Mutating a nanobody against an actinomycete acyl carrier protein

The starting design was a 126-residue nanobody (VHH) with no reliably predicted position on its target, an acyl carrier protein from Actinomycetes. Nothing was measured in a lab: structures and outcomes alike were computed.

Target: MPESSDRAEVFEGLAHIISNILKIPLDRITEESRITDLALVESIKLLRIAGKMERQFGIELEDDVLFQKAPLGDIANEVVALRRAARDEQRSAA

Starting nanobody: EVQLVESGGGLVQAGDSLRLSCTASGRTSSIKSVAWFRQAPGKEREFVSVIFPRVDVTDYADSVRGRFSISADSAKNTVYLQMNSLKPEDTAVYYCAVSLRPRGGGWEIPSEYDHWGQGTQVTVSS

This is the structural model for those sequences.
Amino acid sequence: MPESSDRAEVFEGLAHIISNILKIPLDRITEESRITDLALVESIKLLRIAGKMERQFGIELEDDVLFQKAPLGDIANEVVALRRAARDEQRSAA
Amino acid sequence: EVQLVESGGGLVQAGDSLRLSCTASGRTSSIKSVAWFRQAPGKEREFVSVIFPRVDVTDYADSVRGRFSISADSAKNTVYLQMNSLKPEDTAVYYCAVSLRPRGGGWEIPSEYDHWGQGTQVTVSS
Repeated sequence: MPESSDRAEVFEGLAHIISNILKIPLDRITEESRITDLALVESIKLLRIAGKMERQFGIELEDDVLFQKAPLGDIANEVVALRRAARDEQRSAA
Repeated sequence: EVQLVESGGGLVQAGDSLRLSCTASGRTSSIKSVAWFRQAPGKEREFVSVIFPRVDVTDYADSVRGRFSISADSAKNTVYLQMNSLKPEDTAVYYCAVSLRPRGGGWEIPSEYDHWGQGTQVTVSS
């Protein structure tokens, strides 16, 4: 239940970040999309997308996560997992 | 802890070249990006250039693009800023800075950087 709601929030945020930085209409972005299929993307823009994701979701991404050409749904799954891990670390400090 | 030492500043004439160095020591394995900023008298710190060494990606302020080049020598924990075709407007104290934390997409913003060098003066006379 919370996982599916969290997942929807993450994918929506990811799609908005990509739409804004790559200037792609939001309705062309799906979970099956790969960033390299959506646009010819400079490496610097991939780093900007990753940075926005890290700030928005409070996570740390590997430097090359967006260079791996994974479907956006798989990237969203990874972000959800990283958010959960970050929350668990915070709780154990209490 | 990371410590940064800049060197290579000096007084030169317009049109000259100069190479700045930024050498890091301490916990350098956690460095995500290295940037150069500059500050002219009475102005705020201004982004000059950034390198992300692990993915070999660079970026530059528009005012220096095509004239300045940033590079890294990981074996020496050193980042270089090659400054060609210098102009009087390039006169400033140049600072290197490192980020150890997730990038916010704002690598042009000084508050995104965790450690700073002491600065090195570059003066370009006409």

Numbering runs sequentially along each chain rather than by an antibody scheme. Each trial was made on the best design so far, the current lead.

1. Introduced into the starting design, F52D produced a loss in predicted binding. It traded an aromatic ring in CDR2 for a small acid, but neither version docked convincingly, so no particular contact could be blamed. Phe52 stayed.

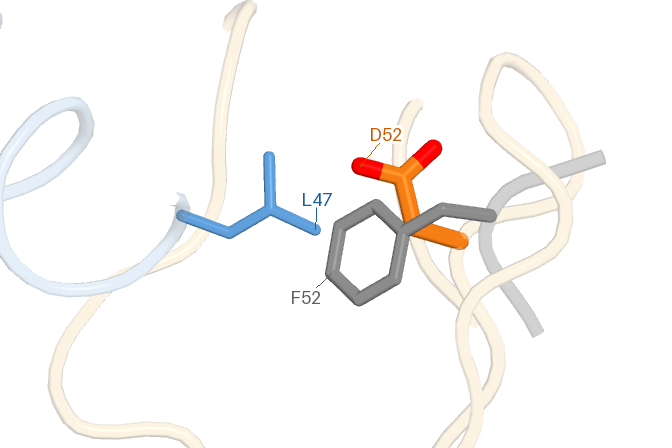
F52D near target Leu47, with the old side chain gray, the new one orange and target residues blue, as in all the close-ups. Only one of the repeated predictions is pictured each time, with dashes for its possible hydrogen bonds; the text goes by what most predictions agree on, which may be fewer bonds.

2. When W107R was introduced, modelled binding was weakened. A broad, mostly hydrophobic CDR3 side chain became a flexible cation. With the pose still uncertain, the cause was unclear, and Trp107 was retained.

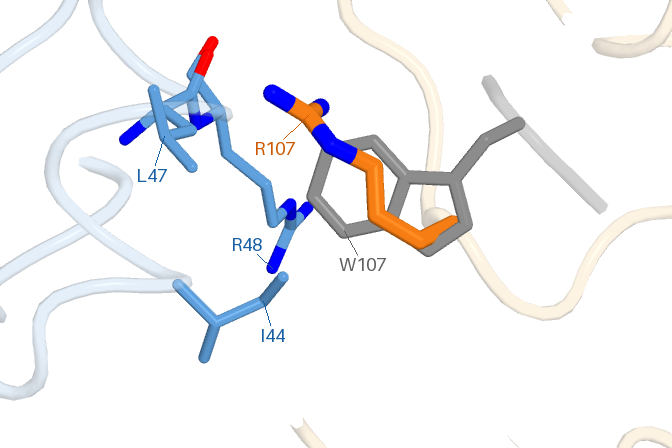
W107R with target Ile44, Leu47 and Arg48.

3. The binder was modified through D59S, and its predicted affinity held steady. Removing this CDR2 charge left the docking as unsettled as before, and the mutation was dropped.

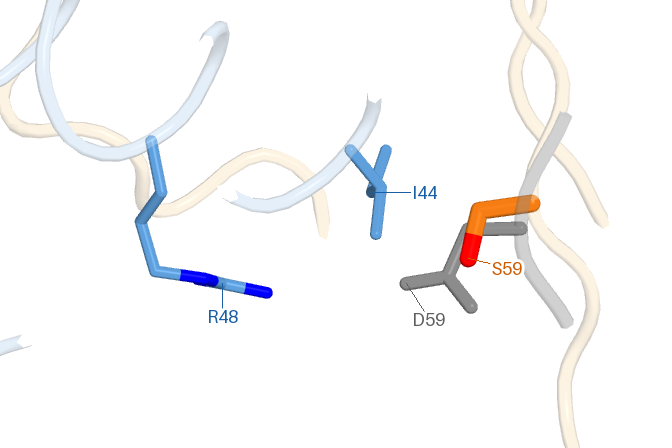
D59S with target Ile44 and Arg48.

4. The R103N variant's predicted affinity increased, making it the current lead. Where there had been no dependable pose, Asn103 in CDR3 now brushed target Arg55. So faint a contact explained little, though removing a positive charge near that arginine may have eased repulsion.

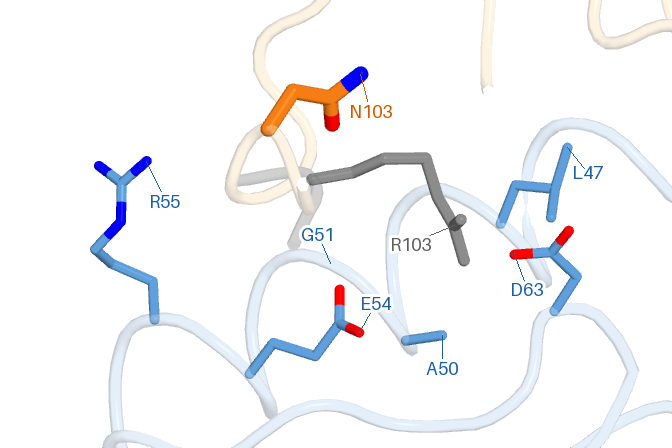
R103N with target residues including Gly51, Glu54 and Arg55.

5. K32R appeared strongly beneficial to predicted binding and was carried forward. In CDR1, Lys32 had formed a salt bridge with target Glu60. Arg32 kept it, added bridges to target Glu54 and Asp63, and hydrogen-bonded to the backbone of target Leu61. Binder Phe52 also gained packing against target Ile44. The charge was unchanged, so the advantage probably lay in shape: arginine's flat guanidinium group can donate hydrogen bonds across a wider span than lysine's amine, which suits a cluster of acids.

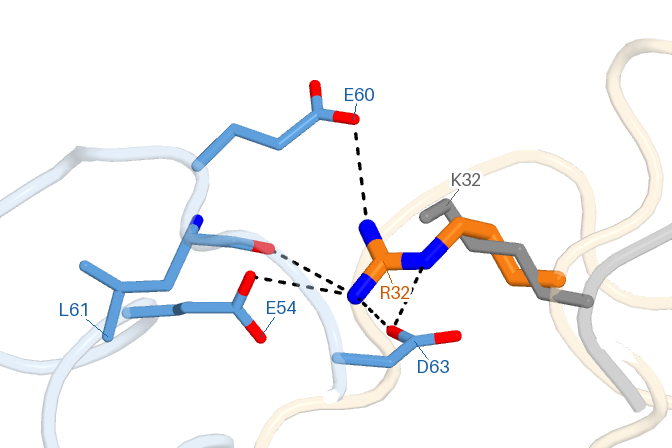
K32R with target Glu54, Glu60, Leu61 and Asp63.

6. Introduced into the current lead, I109L produced a large loss in predicted binding and was discarded. Ile109 in CDR3 had made no persistent contact with the target, yet with leucine the model could no longer place the binder with confidence. Contacts did not explain this; perhaps the beta-branched isoleucine supported the loop's shape.

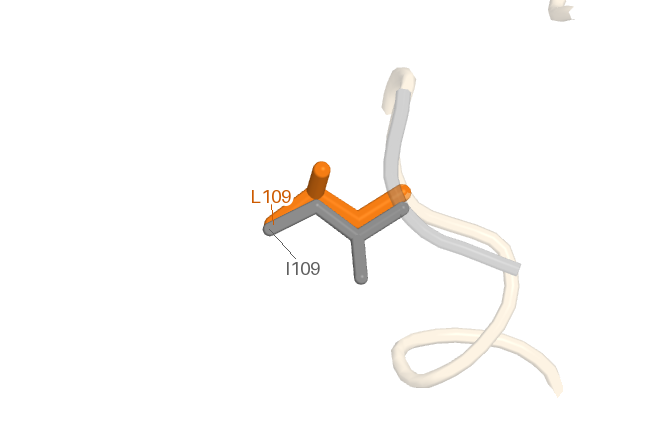
I109L, with no target residue close enough to draw.

7. When G104S was introduced, modelled binding was greatly weakened, so glycine stayed. Gly104 in CDR3 had lain lightly against target Gly51, Lys52 and Arg55. Serine packed against that arginine, but binder Arg32 lost its hydrogen bond to target Leu61, and binder Val55 lost its packing on target Asp64. Even a small side chain here seemed to shift the wider interface.

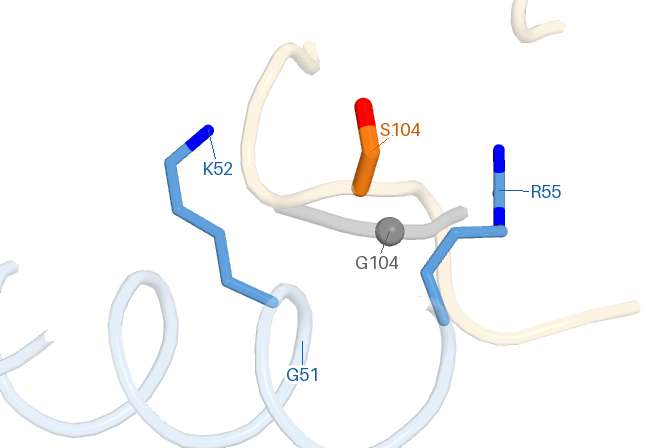
G104S with target Gly51, Lys52 and Arg55.

8. The binder was modified through G104N, and its predicted affinity fell. Asn104 replaced glycine's glancing contacts with packing on target Arg55 and a backbone hydrogen bond to target Lys52, but was rejected despite these additions. Glycine may have allowed a close approach or a backbone bend that neither serine nor asparagine could match.

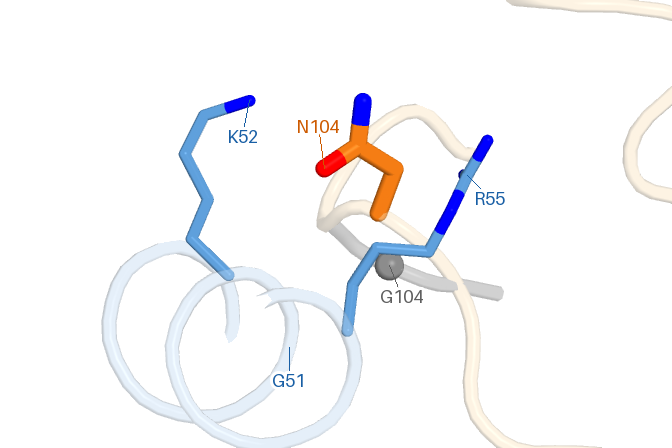
G104N with target Gly51, Lys52 and Arg55.

9. The R101H/P102L variant's predicted affinity increased, and it became the current lead. In CDR3, Arg101 had had no lasting target contact, while His101 grazed target Glu54 and Arg55. Pro102 had packed against target Glu54 and Glu60; Leu102 lay on target Ala50, Gly51 and Glu54 and made a backbone hydrogen bond to that glutamate. Binder Arg54 also gained a salt bridge with target Asp63. Leucine plausibly suited the shallow helix surface left by alanine and glycine, and unlike proline it has a backbone NH. Neither mutation was tried alone, so the credit belonged to the pair.

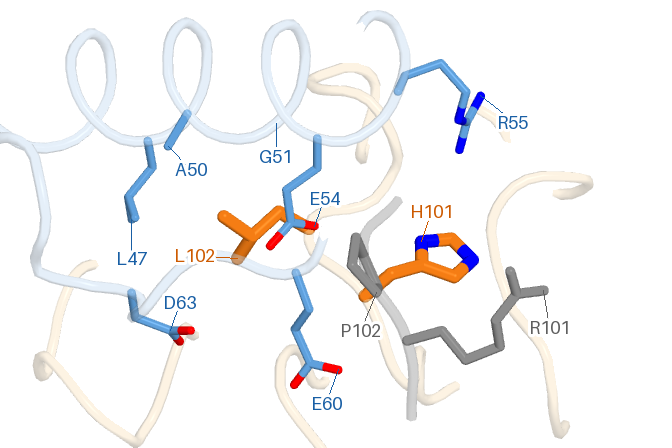
R101H/P102L with target residues including Ala50, Gly51, Glu54 and Arg55.

10. G104K/E108D appeared severely detrimental to predicted binding and was dropped. Unlike the lightly touching glycine, Lys104 pressed against target Lys52 and Arg55, bringing its positive charge close to the arginine's. Binder Glu108 had formed a salt bridge with target Arg48, whereas the shorter Asp108 held no steady contact. Bridges from binder Asp59 to target Arg48 and from binder Glu112 to target Arg55 also vanished. Repulsion and reduced reach could both have contributed.

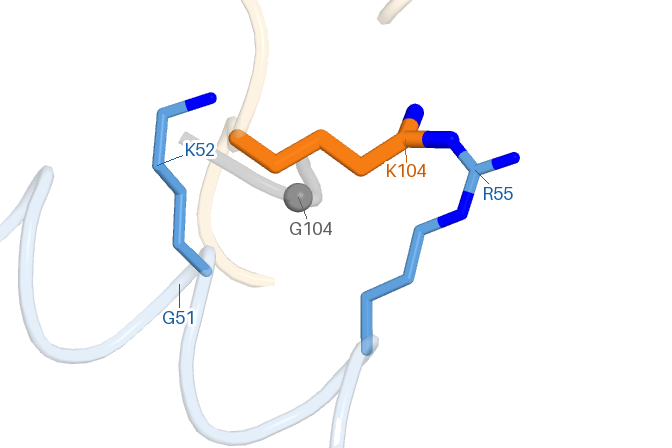
G104K with target Gly51, Lys52 and Arg55.

11. Introduced into the current lead, R54K/V55I produced a loss in predicted binding. In CDR2, Arg54 had packed and formed a salt bridge with target Asp63, which Lys54 only skimmed. Binder Val55 had rested on target Leu47, Asp63, Asp64 and Phe67; isoleucine kept all but Asp64. Binder Phe52 also came off target Ile44. Both swaps were conservative, suggesting that exact shape mattered here, though their effects could not be separated. Neither was kept.

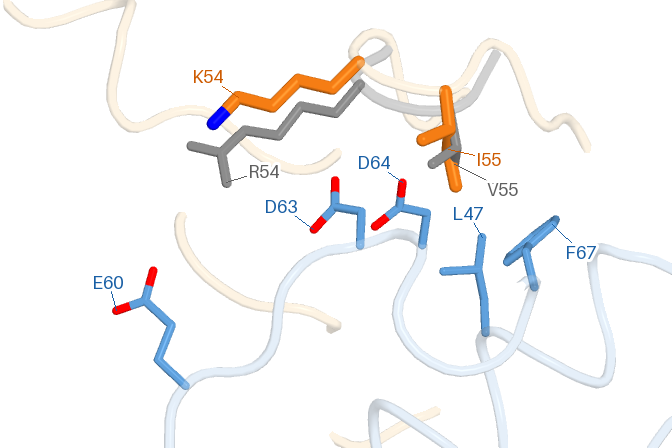
R54K/V55I with target residues including Leu47, Asp63, Asp64 and Phe67.

12. When L100P was introduced, modelled binding was left essentially unchanged. Neither residue engaged the target consistently, and CDR3 apparently tolerated proline's rigid backbone at this point. The current lead kept leucine.

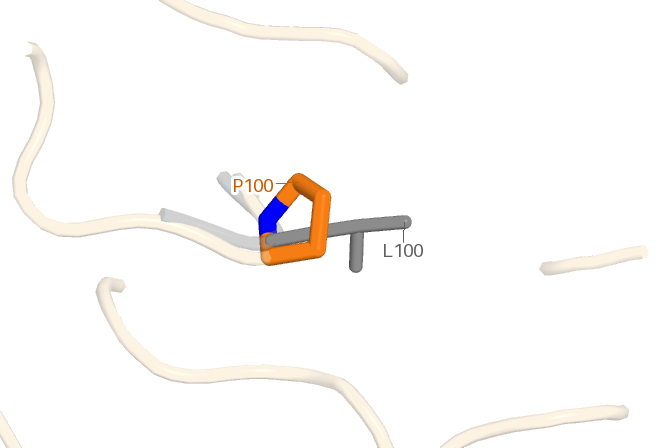
L100P, with no target residue within drawing range.

13. The binder was modified through R54G/L102V, and its predicted affinity fell sharply. Binder Gly54 hardly reached target Asp63, giving up arginine's packing and salt bridge. Val102 packed on target Glu54 and Arg55 but lacked leucine's backbone hydrogen bond and its contacts with target Ala50 and Gly51. Binder Phe52 and Val57 also lost their packing on target Ile44 and Phe67, respectively. Either shortened side chain might have loosened the fit, and both were discarded.

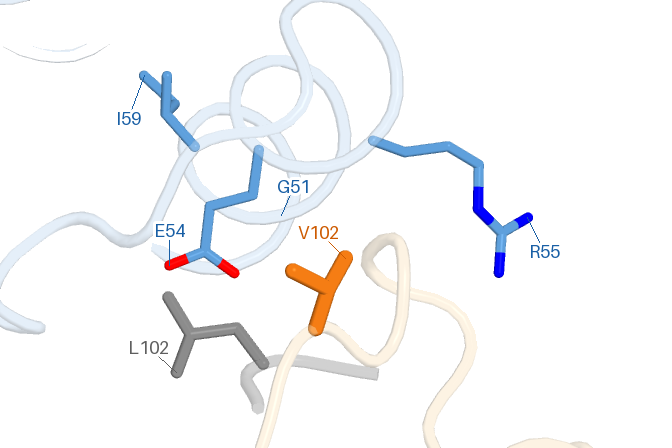
L102V, with the old binder laid onto the new pose, near target Gly51, Glu54, Arg55 and Ile59.

14. The G104H/G105R variant's predicted affinity decreased steeply, so both CDR3 glycines stayed. Of Gly104's light contacts, histidine retained only target Lys52. The backbone of Gly105 had hydrogen-bonded to target Arg48, which Arg105 merely grazed, and binder Asp59 lost its bridge to that same target residue. Added bulk and positive charge probably sat badly on this basic stretch of helix.

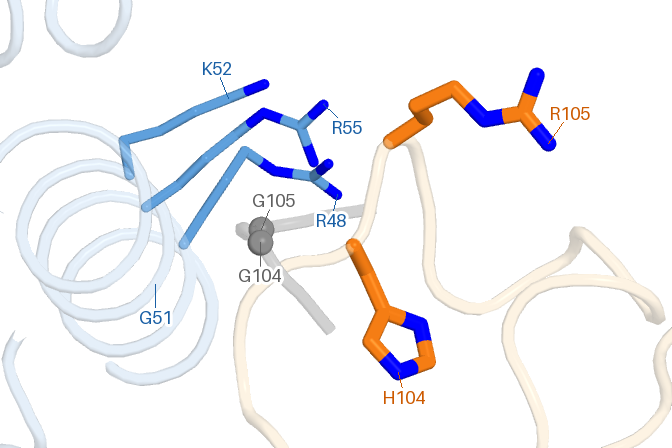
G104H/G105R with target Arg48, Gly51, Lys52 and Arg55.

15. S111G appeared inconsequential for predicted binding and was not adopted. This CDR3 position had no regular contact with the target before or after, consistent with a side chain the interface did not need.

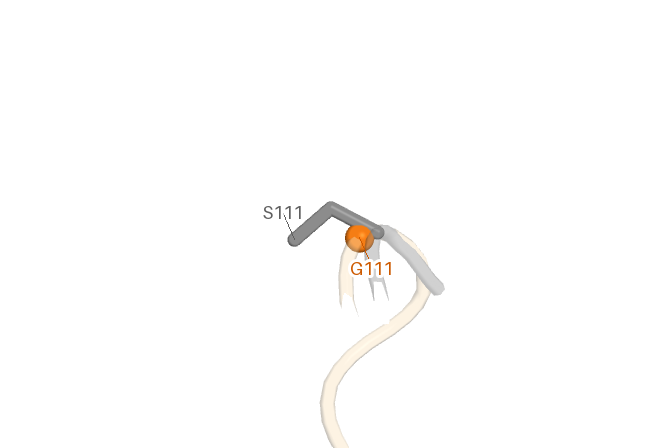
S111G, with no target residue near enough to show.

16. Introduced into the current lead, G106L produced no net change in predicted binding. Gly106 had brushed target Arg48, and leucine brushed target Lys52 instead. This CDR3 position evidently had room for a side chain but gained nothing from leucine, so glycine remained.

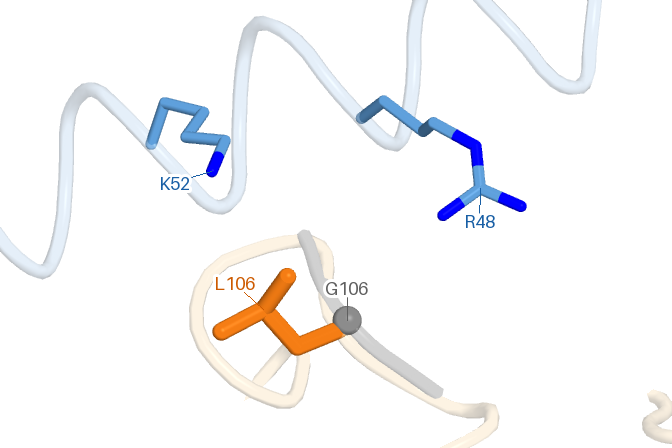
G106L with target Arg48 and Lys52.

17. When L102V/G104S was introduced, modelled binding was greatly weakened, and the pair was rejected. Val102 packed only on target Glu54, without leucine's hydrogen bond or its hold on target Ala50 and Gly51. Of glycine's light contacts, Ser104 kept only target Gly51, and binder Phe52 slipped off target Ile44. G104S alone had caused a large predicted loss in an earlier lead, so valine's share was uncertain.

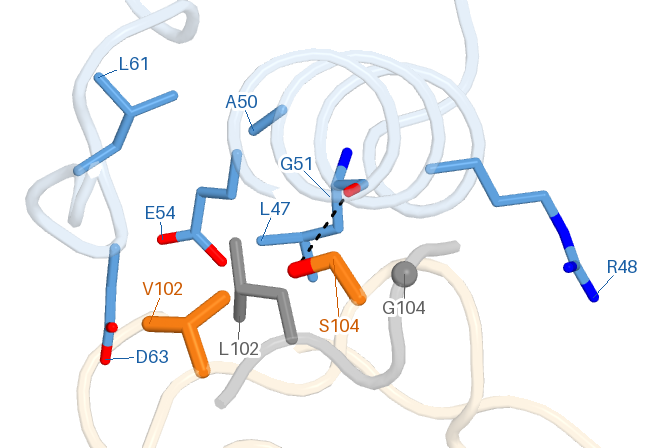
L102V/G104S with target residues including Ala50, Gly51 and Glu54.

18. The binder was modified through D59G, and its predicted affinity held steady. Binder Asp59 had packed on target Ile44 and formed a salt bridge with target Arg48; glycine kept only a faint touch on Ile44. The bridge seemed dispensable, perhaps because binder Glu108 also paired with that arginine. The current lead was unchanged.

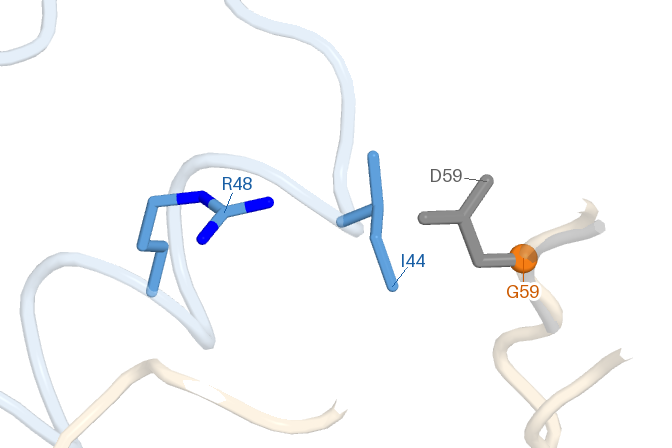
D59G with target Ile44 and Arg48.

The best design overall came from trial 9 and carried K32R/R101H/P102L/R103N. It had a confidently modelled interface and far better predicted binding than the start.

Final nanobody: EVQLVESGGGLVQAGDSLRLSCTASGRTSSIRSVAWFRQAPGKEREFVSVIFPRVDVTDYADSVRGRFSISADSAKNTVYLQMNSLKPEDTAVYYCAVSLHLNGGGWEIPSEYDHWGQGTQVTVSS

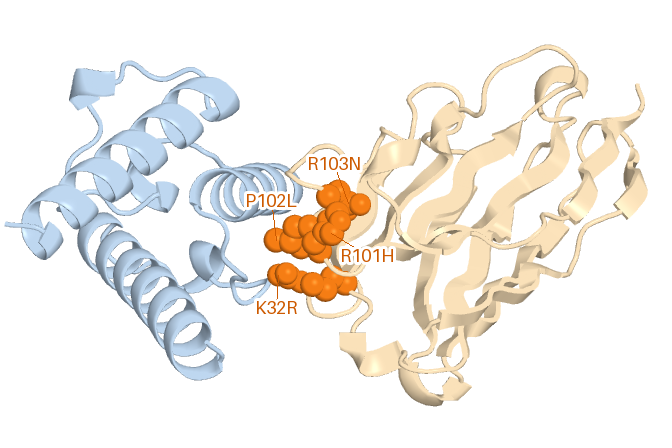
The final complex, with the target pale blue, the binder pale orange and the side chains that differ from the start as orange spheres.

For this target, the predictions favor a binder that matches an acidic patch, a hydrophobic patch and a basic stretch of helix. The acids call for arginine: binder Arg32, the clearest single gain, spanned target Glu54, Glu60 and Asp63, with binder Arg54 also on Asp63. The hydrophobic patch of target Ile44, Leu47 and Phe67 was covered by the aromatic and branched side chains of binder Phe52, Val55, Val57 and Trp107, while binder Leu102 lay over target Ala50 and Gly51. On the basic stretch, binder Glu108 and the backbone of Gly105 held target Arg48, and binder Glu112 paired with target Arg55.

The predictions also favor glycine at binder position 104, where every variant with a side chain fared worse, and isoleucine at 109 despite its lack of steady contact. They argue against positive charge at binder positions 103 to 105 and against shorter side chains at 54, 102 and 108, although most of that evidence came from paired mutations. Binder positions 59, 100, 106 and 111 tolerated the substitutions tried, with no predicted benefit.